Mutations in an antibody Fv designed against bacterial NIF3 1

The site on the target, the bacterial protein NIF3 1 (possibly one domain of it), mixes acidic side chains with exposed leucines and tyrosines. A binder must cover the nonpolar patches while finding partners for nearby charges, which are costly to remove from water. The structures and all effects on binding described here are computed predictions, and none has been measured.

Target sequence: MYKLNFFVPLEDKESVKEALFSIGVGRYEKYESCSFETLGAGQFKPIKDANPYIGKVNKLEKVQEYKVEMICSDELIKEAIKVLKESHPYEEVAYEVFKMEEF

Starting Fv: VH: EVQLVQSGAEVKKPGDSLKISCKGSGYTFTSSYIGWVRQKPGKGLEWMGIISPLISFIRYSPSSLGQVSISVDKSISTAYLQWSSLKASDTAMYYCARRLVGEDVPESERNIWYWGQGTLVTVSS VL: QSVLTQPPSVSAAPGQKVTISCSGSNSNIGLAEVSWYQQLPETAPKLLIYETNKRPSGIPDRFSGSKSGTSATLGITGLQTGDEADYYCGTFDISSETRVFGTGTKVTVL

Folding the sequences together gives this model.
Amino acid sequence: MYKLNFFVPLEDKESVKEALFSIGVGRYEKYESCSFETLGAGQFKPIKDANPYIGKVNKLEKVQEYKVEMICSDELIKEAIKVLKESHPYEEVAYEVFKMEEF
Amino acid sequence: EVQLVQSGAEVKKPGDSLKISCKGSGYTFTSSYIGWVRQKPGKGLEWMGIISPLISFIRYSPSSLGQVSISVDKSISTAYLQWSSLKASDTAMYYCARRLVGEDVPESERNIWYWGQGTLVTVSS
Amino acid sequence: QSVLTQPPSVSAAPGQKVTISCSGSNSNIGLAEVSWYQQLPETAPKLLIYETNKRPSGIPDRFSGSKSGTSATLGITGLQTGDEADYYCGTFDISSETRVFGTGTKVTVL
Repeated sequence: MYKLNFFVPLEDKESVKEALFSIGVGRYEKYESCSFETLGAGQFKPIKDANPYIGKVNKLEKVQEYKVEMICSDELIKEAIKVLKESHPYEEVAYEVFKMEEF
Repeated sequence: EVQLVQSGAEVKKPGDSLKISCKGSGYTFTSSYIGWVRQKPGKGLEWMGIISPLISFIRYSPSSLGQVSISVDKSISTAYLQWSSLKASDTAMYYCARRLVGEDVPESERNIWYWGQGTLVTVSS
Repeated sequence: QSVLTQPPSVSAAPGQKVTISCSGSNSNIGLAEVSWYQQLPETAPKLLIYETNKRPSGIPDRFSGSKSGTSATLGITGLQTGDEADYYCGTFDISSETRVFGTGTKVTVL
């Protein structure tokens, strides 16, 4: 079982969530379409040789975005990452994958 | 070259059904959102809803929910706006627009909606 | 209904500056980026400003955008007769999860 976290613009959040849910991401026991989301302020500064999709090299940028968290099965995680990249508005997608321990 | 070509003007009566189209070319149709915008005579612009052809995600504005249907036919790169029963208040110019998404979108094209030419729909008895 | 309010009209002489306000809320302009559109008579809207203050290629720098709090502003300097049009702000509203337009502003060149 994996935990998939990704960062997404406000306008694109629901479309990206639906893309992931449609392949079975976010299923937990007898529930589907499971996620948790947090609205926040993302921050970054592109450096020399970056190809920024927001902002300019050496200028600190702040953006409003969601962090979205979902549980994903082992068999789906590779397809989930593919679907995330296809549905996400950015060329380079900020995401994290964690292996969940069972106790 | 990117183009959005909409179907021709329509003159209808109240109670008629109608389906108008928006054909995209010059880009990967499934790597986009398609939106519909209404402008009633002498009034402002109003978003009606959007669709993602890749996953068939549809979001309607509150004023359009239950009033109209948005759909796509991916095989011919075409989006549709459809009424089952037109009203005189549906008289408007209807624009389609698209915004690219996905890993292949250049930074210079992100968050930019490109518009079709519009379809005038006139509903009168 | 539109949730973004604009003045119905503004006017100025050629060469002057006009500003157009767009008033929203914490669920839209307070969080999301703002776009501006020009609609010349009997034409489709044309994008002037995206991401609050950026101009697409081909838009002259006499068009500018900004926002503060829950309000956005379009500025037009060096006003020309060809700028006589309707202008709309647009943004995303998280409470409805939809895009919204402003009420529109007619610019008249005197």

Numbering is sequential along each chain and follows no antibody scheme. Binder residues are labelled VH or VL, and all others belong to the target. In the starting model, VH CDR1, VH CDR2 and VL CDR3 gather around the target helix beginning at L10, while VH CDR3 reaches the loops bearing Y53 and H88 to E91. Each mutant is made from and compared with the reference, the best design so far, which is initially the starting Fv.

Mutant 1. The mutations are E to D at position 103 of VH and A to L at position 32 of VL. VH E103 grazes target K85, H88, Y90 and E91, and VL A32 grazes L10. Predicted binding is reduced, and the reference stays. VH D103 presses against the like-charged E91, while VL L32 and VL L31 take over contact with L10 from VL F92. Either repulsion or the repacking could be responsible.

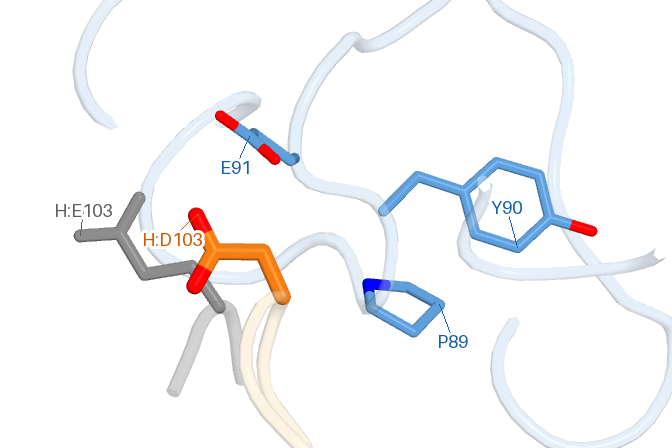
E to D at VH 103 near target P89, Y90 and E91, with the reference laid onto the mutant pose; in close-ups the old side chain is gray, the new one orange and the target blue. Each close-up shows one of several predicted models, with close polar atoms joined by dashes; the discussion ignores those that don't recur across predictions.

Mutant 2. G to K at position 102 of VH accompanies I to F at position 94 of VL. VH G102 forms a backbone-to-backbone hydrogen bond with target H88, and VL I94 rests on L10. The mutant is predicted to bind far more weakly and is discarded. No reliable pose emerges. A side chain may not fit where glycine approaches the target backbone, or the ring may crowd L10.

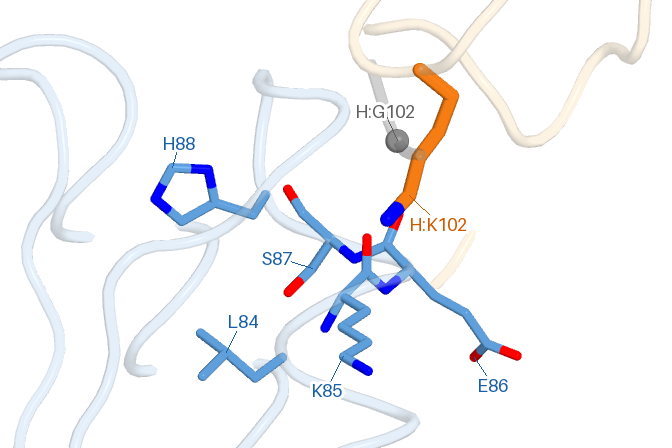
G to K at VH 102, laid onto the reference pose beside target K85 to H88.

Mutant 3. The mutation is E to I at position 107 of VH, in CDR3, where the glutamate lies against target Y53. Predicted binding is essentially unchanged, so the reference stands. VH I107 makes no persistent contact, suggesting that the original one contributes little.

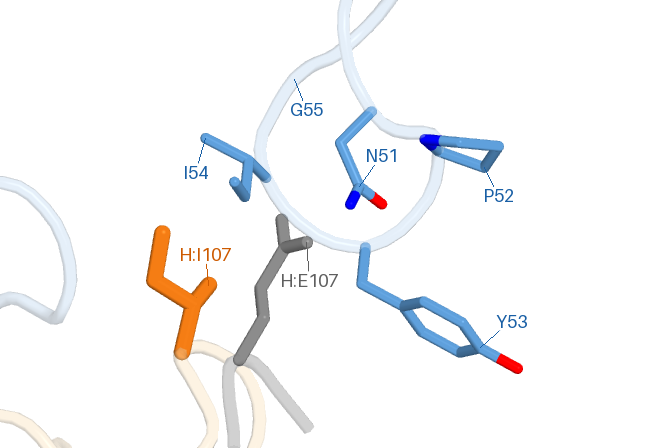
E to I at VH 107, with target N51 to G55.

Mutant 4. This mutant combines Y to Q at position 33 of VH with L to F at position 31 of VL. VH Y33 hydrogen-bonds to target D12 and S15, and VL L31 sits against L39 and Q64. Predicted binding is greatly reduced, and neither mutation is kept. The complex cannot be modelled with confidence. Glutamine may fall short of the tyrosine's partners, or phenylalanine may fit the target strands poorly.

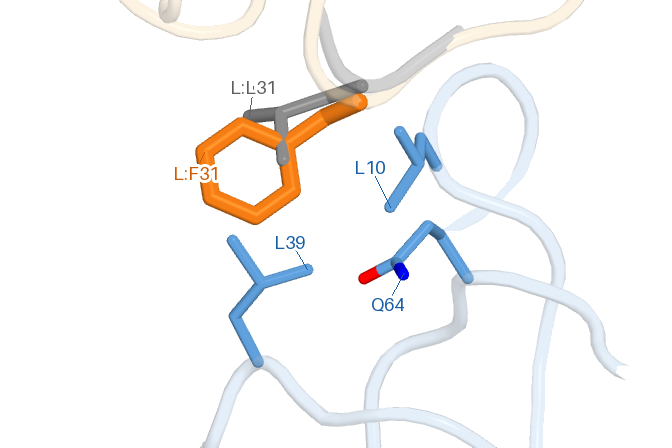
L to F at VL 31, with target L10, L39 and Q64.

Mutant 5. G to E at position 102 of VH is paired with F to D at position 92 of VL. The glycine bonds to the target H88 backbone, and the phenylalanine covers L10 and E11. The pair is predicted to impair binding severely and is dropped. With no dependable pose, the cause is uncertain, but both mutations bring negative charge toward acidic regions and one removes a nonpolar cover.

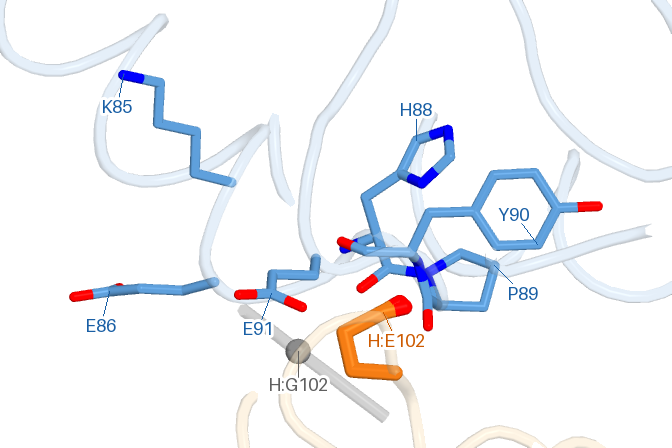
G to E at VH 102, laid onto the reference pose near target K85, E86 and H88 to E91.

Mutant 6. The mutation is E to P at position 103 of VH, whose glutamate only brushes target K85, H88, Y90 and E91. Predicted binding is improved, and this becomes the reference. VH P103 lies against E91. Proline removes a negative charge from beside that glutamate and may also stiffen the loop next to VH G102.

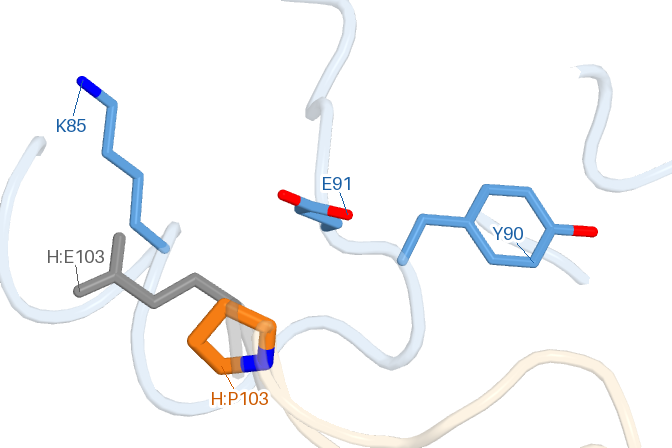
E to P at VH 103, with target K85, Y90 and E91.

Mutant 7. E to K at position 107 of VH comes with F to D at position 92 of VL. The old residues contact target Y53, and L10 and E11, respectively. Predicted binding is greatly reduced, leaving the reference in place. No trustworthy pose is found. VL D92, shared with mutant 5, is the likelier cause, since it would put a carboxylate against a leucine and a glutamate, although it is not tested alone.

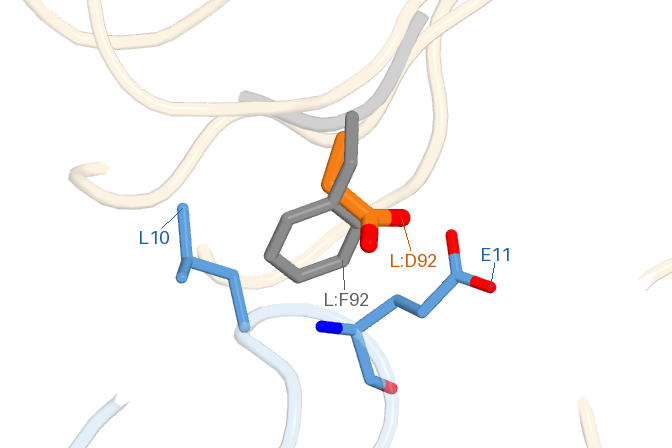
F to D at VL 92, with target L10 and E11.

Mutant 8. The mutations are N to M at position 111 of VH and F to Y at position 92 of VL. VH N111 has no stable target contact, while VL F92 covers L10 and E11. Together they are predicted to improve binding, and both are carried forward. VH M111 reaches target Y53, and VL Y92 keeps the old ring's contacts. Elsewhere, VH V101 meets S87 and P89, VH E107 nears the like-charged E91, and VL E97 loses its salt bridge to K13. Methionine on the aromatic ring is a plausible, unproven source of the gain.

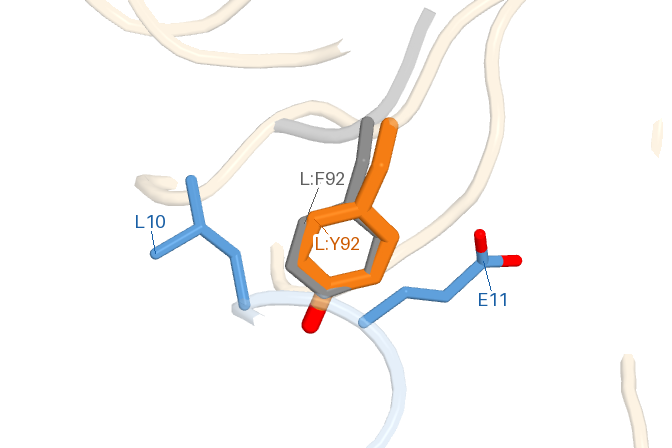
F to Y at VL 92, with target L10 and E11.

Mutant 9. The mutation is E to R at position 33 of VL, a CDR1 residue without lasting target contact. Predicted binding is about the same, and the reference is retained. VL R33 only skims target I54 and V63, and VH M111 gains contact with P89. The reversed charge apparently finds no partner.

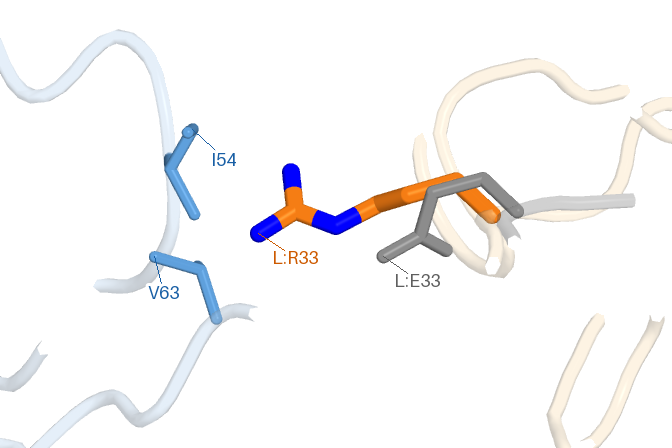
E to R at VL 33, with target I54 and V63.

Mutant 10. V to F at position 101 of VH joins Y to F at position 92 of VL. The valine contacts target S87 and P89, and the tyrosine L10 and E11. The mutant is predicted to bind more tightly and becomes the reference. VH F101 lies on E86 and S87, while the restored VL F92 has the same partners as before. The larger side chain may cover the helix end better, though the reversion could also contribute.

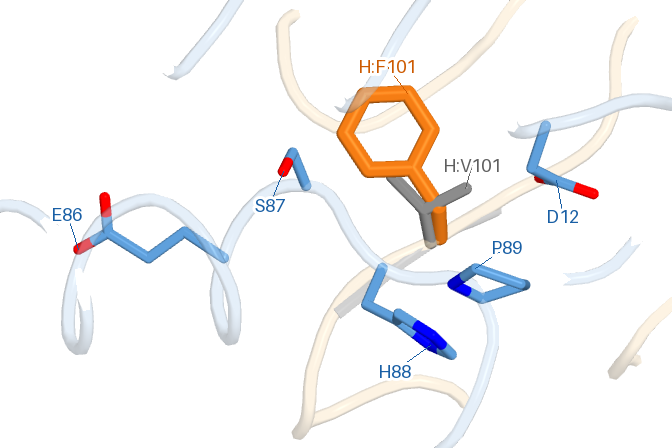
V to F at VH 101, with target D12 and E86 to P89.

Mutant 11. The mutations are R to F at position 110 of VH and E to R at position 33 of VL. VH R110 lies against target Y53 and E91 and hydrogen-bonds to the P89 backbone; VL E33 has no steady partner. Predicted binding is effectively unchanged, and the pair is not adopted. VH F110 contacts Y53, I54 and Y90, VH V105 gains a backbone hydrogen bond to Y53, and VL R33 remains peripheral. These gains may offset the arginine's lost interactions.

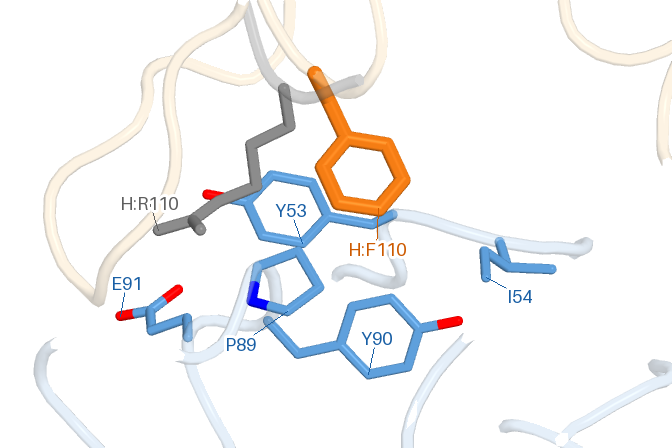
R to F at VH 110, with target Y53, I54 and P89 to E91.

Mutant 12. The mutation is E to S at position 97 of VL. In the current reference this glutamate again forms a salt bridge with target K13, while lying near E14. Serine is predicted to impair binding, so the glutamate stays. VL S97 holds no contact, suggesting that the salt bridge outweighs repulsion from E14.

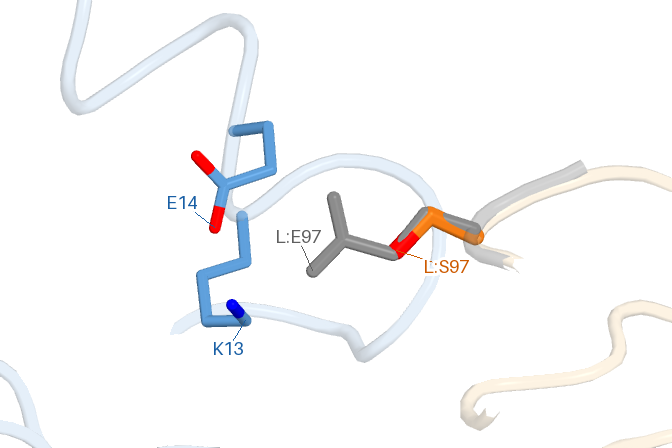
E to S at VL 97, with target K13 and E14.

Mutant 13. M to Y at position 111 of VH is combined with E to M at position 51 of VL. VH M111 rests on target Y53, which VL E51 just touches. The mutant is predicted to bind more weakly and is set aside. VH Y111 contacts Y53 and I54, VL M51 brushes I54, and VH F101 loses E86. The rigid ring may shift CDR3, but the contacts give no clear explanation.

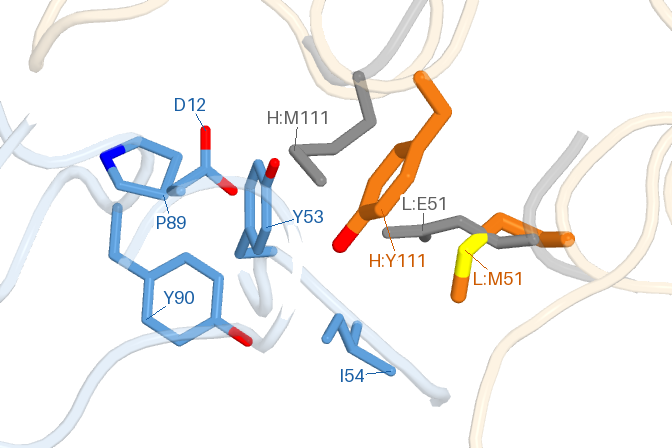
M to Y at VH 111 and E to M at VL 51, with target D12, Y53, I54, P89 and Y90.

Mutant 14. The mutations are S to T at position 52 of VH and E to R at position 33 of VL. VH S52 grazes target S15, and VL E33 lacks a steady contact. Predicted binding is improved, and both enter the reference. VH T52 hydrogen-bonds to S15, while VL R33 skims I54, K62 and V63. Because the arginine alone was neutral in an earlier reference, threonine is the likelier contributor, perhaps because its branching orients the hydroxyl.

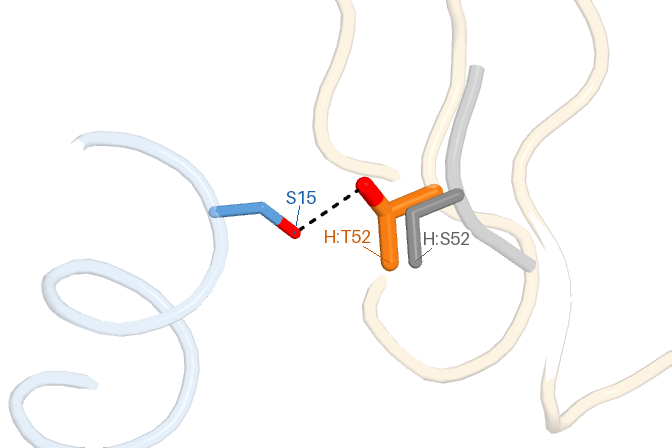
S to T at VH 52, with target S15.

Mutant 15. VH receives P to K at position 103 and W to Y at position 113. The proline lightly touches target K85, E86 and E91, and the tryptophan E11. Predicted binding is reduced, and the reference holds. VH K103 finds no partner, though VH Y113 hydrogen-bonds to E11. VH F101 and VH M111 gain contact with P89, but VH G102 loses its bond to H88 and VH R110 leaves Y53. This rearrangement is consistent with proline having shaped the loop.

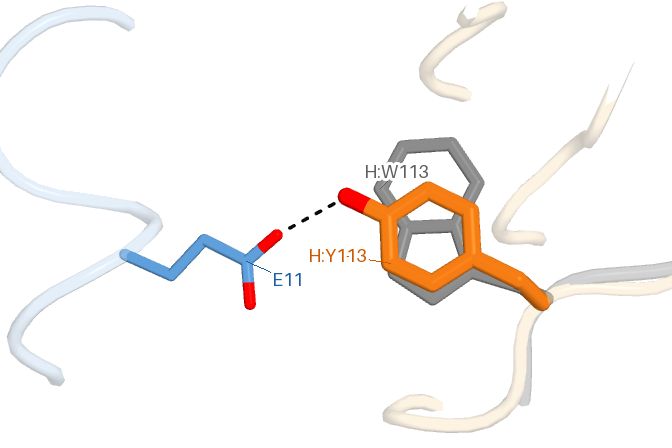
W to Y at VH 113, with target E11.

Mutant 16. Y to K at position 33 of VH accompanies R to Y at position 99 of VL. VH Y33 hydrogen-bonds to target D12 and lies against S15, and VL R99 forms a salt bridge with E11. The pair is predicted to impair binding and is not kept. VH K33 pairs with D12 and hydrogen-bonds to S15 and the E11 backbone, while VL Y99 touches E11 without balancing its charge. VH T52 loses its hydrogen bond, and VH L54 replaces VH F101 on E86 and S87. The new polar contacts apparently do not repay these losses.

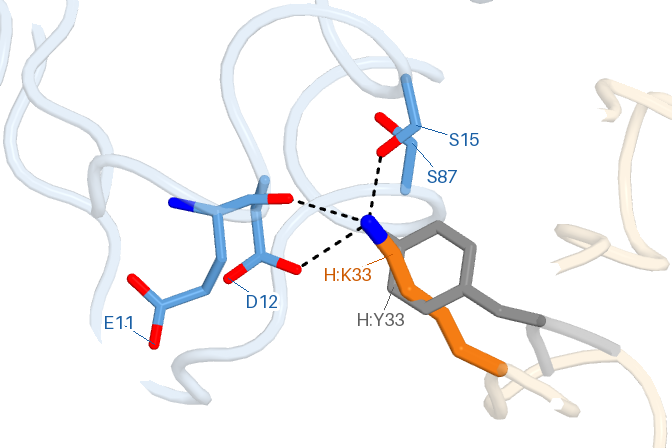
Y to K at VH 33, with target E11, D12, S15 and S87.

The best design is mutant 14, which has a confidently modelled interface and is predicted to bind far more tightly than the starting Fv. It carries T52, F101, P103 and M111 in VH and R33 in VL.

Final Fv: VH: EVQLVQSGAEVKKPGDSLKISCKGSGYTFTSSYIGWVRQKPGKGLEWMGIITPLISFIRYSPSSLGQVSISVDKSISTAYLQWSSLKASDTAMYYCARRLFGPDVPESERMIWYWGQGTLVTVSS VL: QSVLTQPPSVSAAPGQKVTISCSGSNSNIGLARVSWYQQLPETAPKLLIYETNKRPSGIPDRFSGSKSGTSATLGITGLQTGDEADYYCGTFDISSETRVFGTGTKVTVL

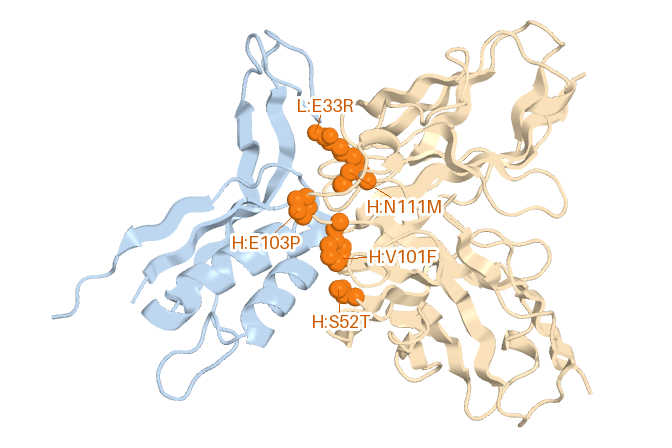
The final complex, with the target pale blue, the binder pale orange and side chains that differ from the start as orange spheres.

On the target's L10 helix, the predictions favor matched charges and hydroxyls: VH R99 and VL R99 at the acidic E11 and D12 pair, VL E97 at K13, VH Y33 at D12 and VH T52 at S15. Nonpolar side chains surround them, with VL F92 and VL I94 on L10, VH I55 and VH F57 further along the helix, and VL L31 on L39 and Q64.

In VH CDR3 they favor phenylalanine at 101 against target E86 and S87, glycine at 102 for the backbone bond to H88, proline at 103 and methionine at 111 against Y53. VH 110 accepts arginine or phenylalanine, and VH 107 and VL 33 tolerate at least some change. The predictions argue against charged residues at VH 102 and 103, aspartate at VL 92, and giving up VH Y33 or the salt bridges to E11 and K13, although most of these warnings rest on paired mutations.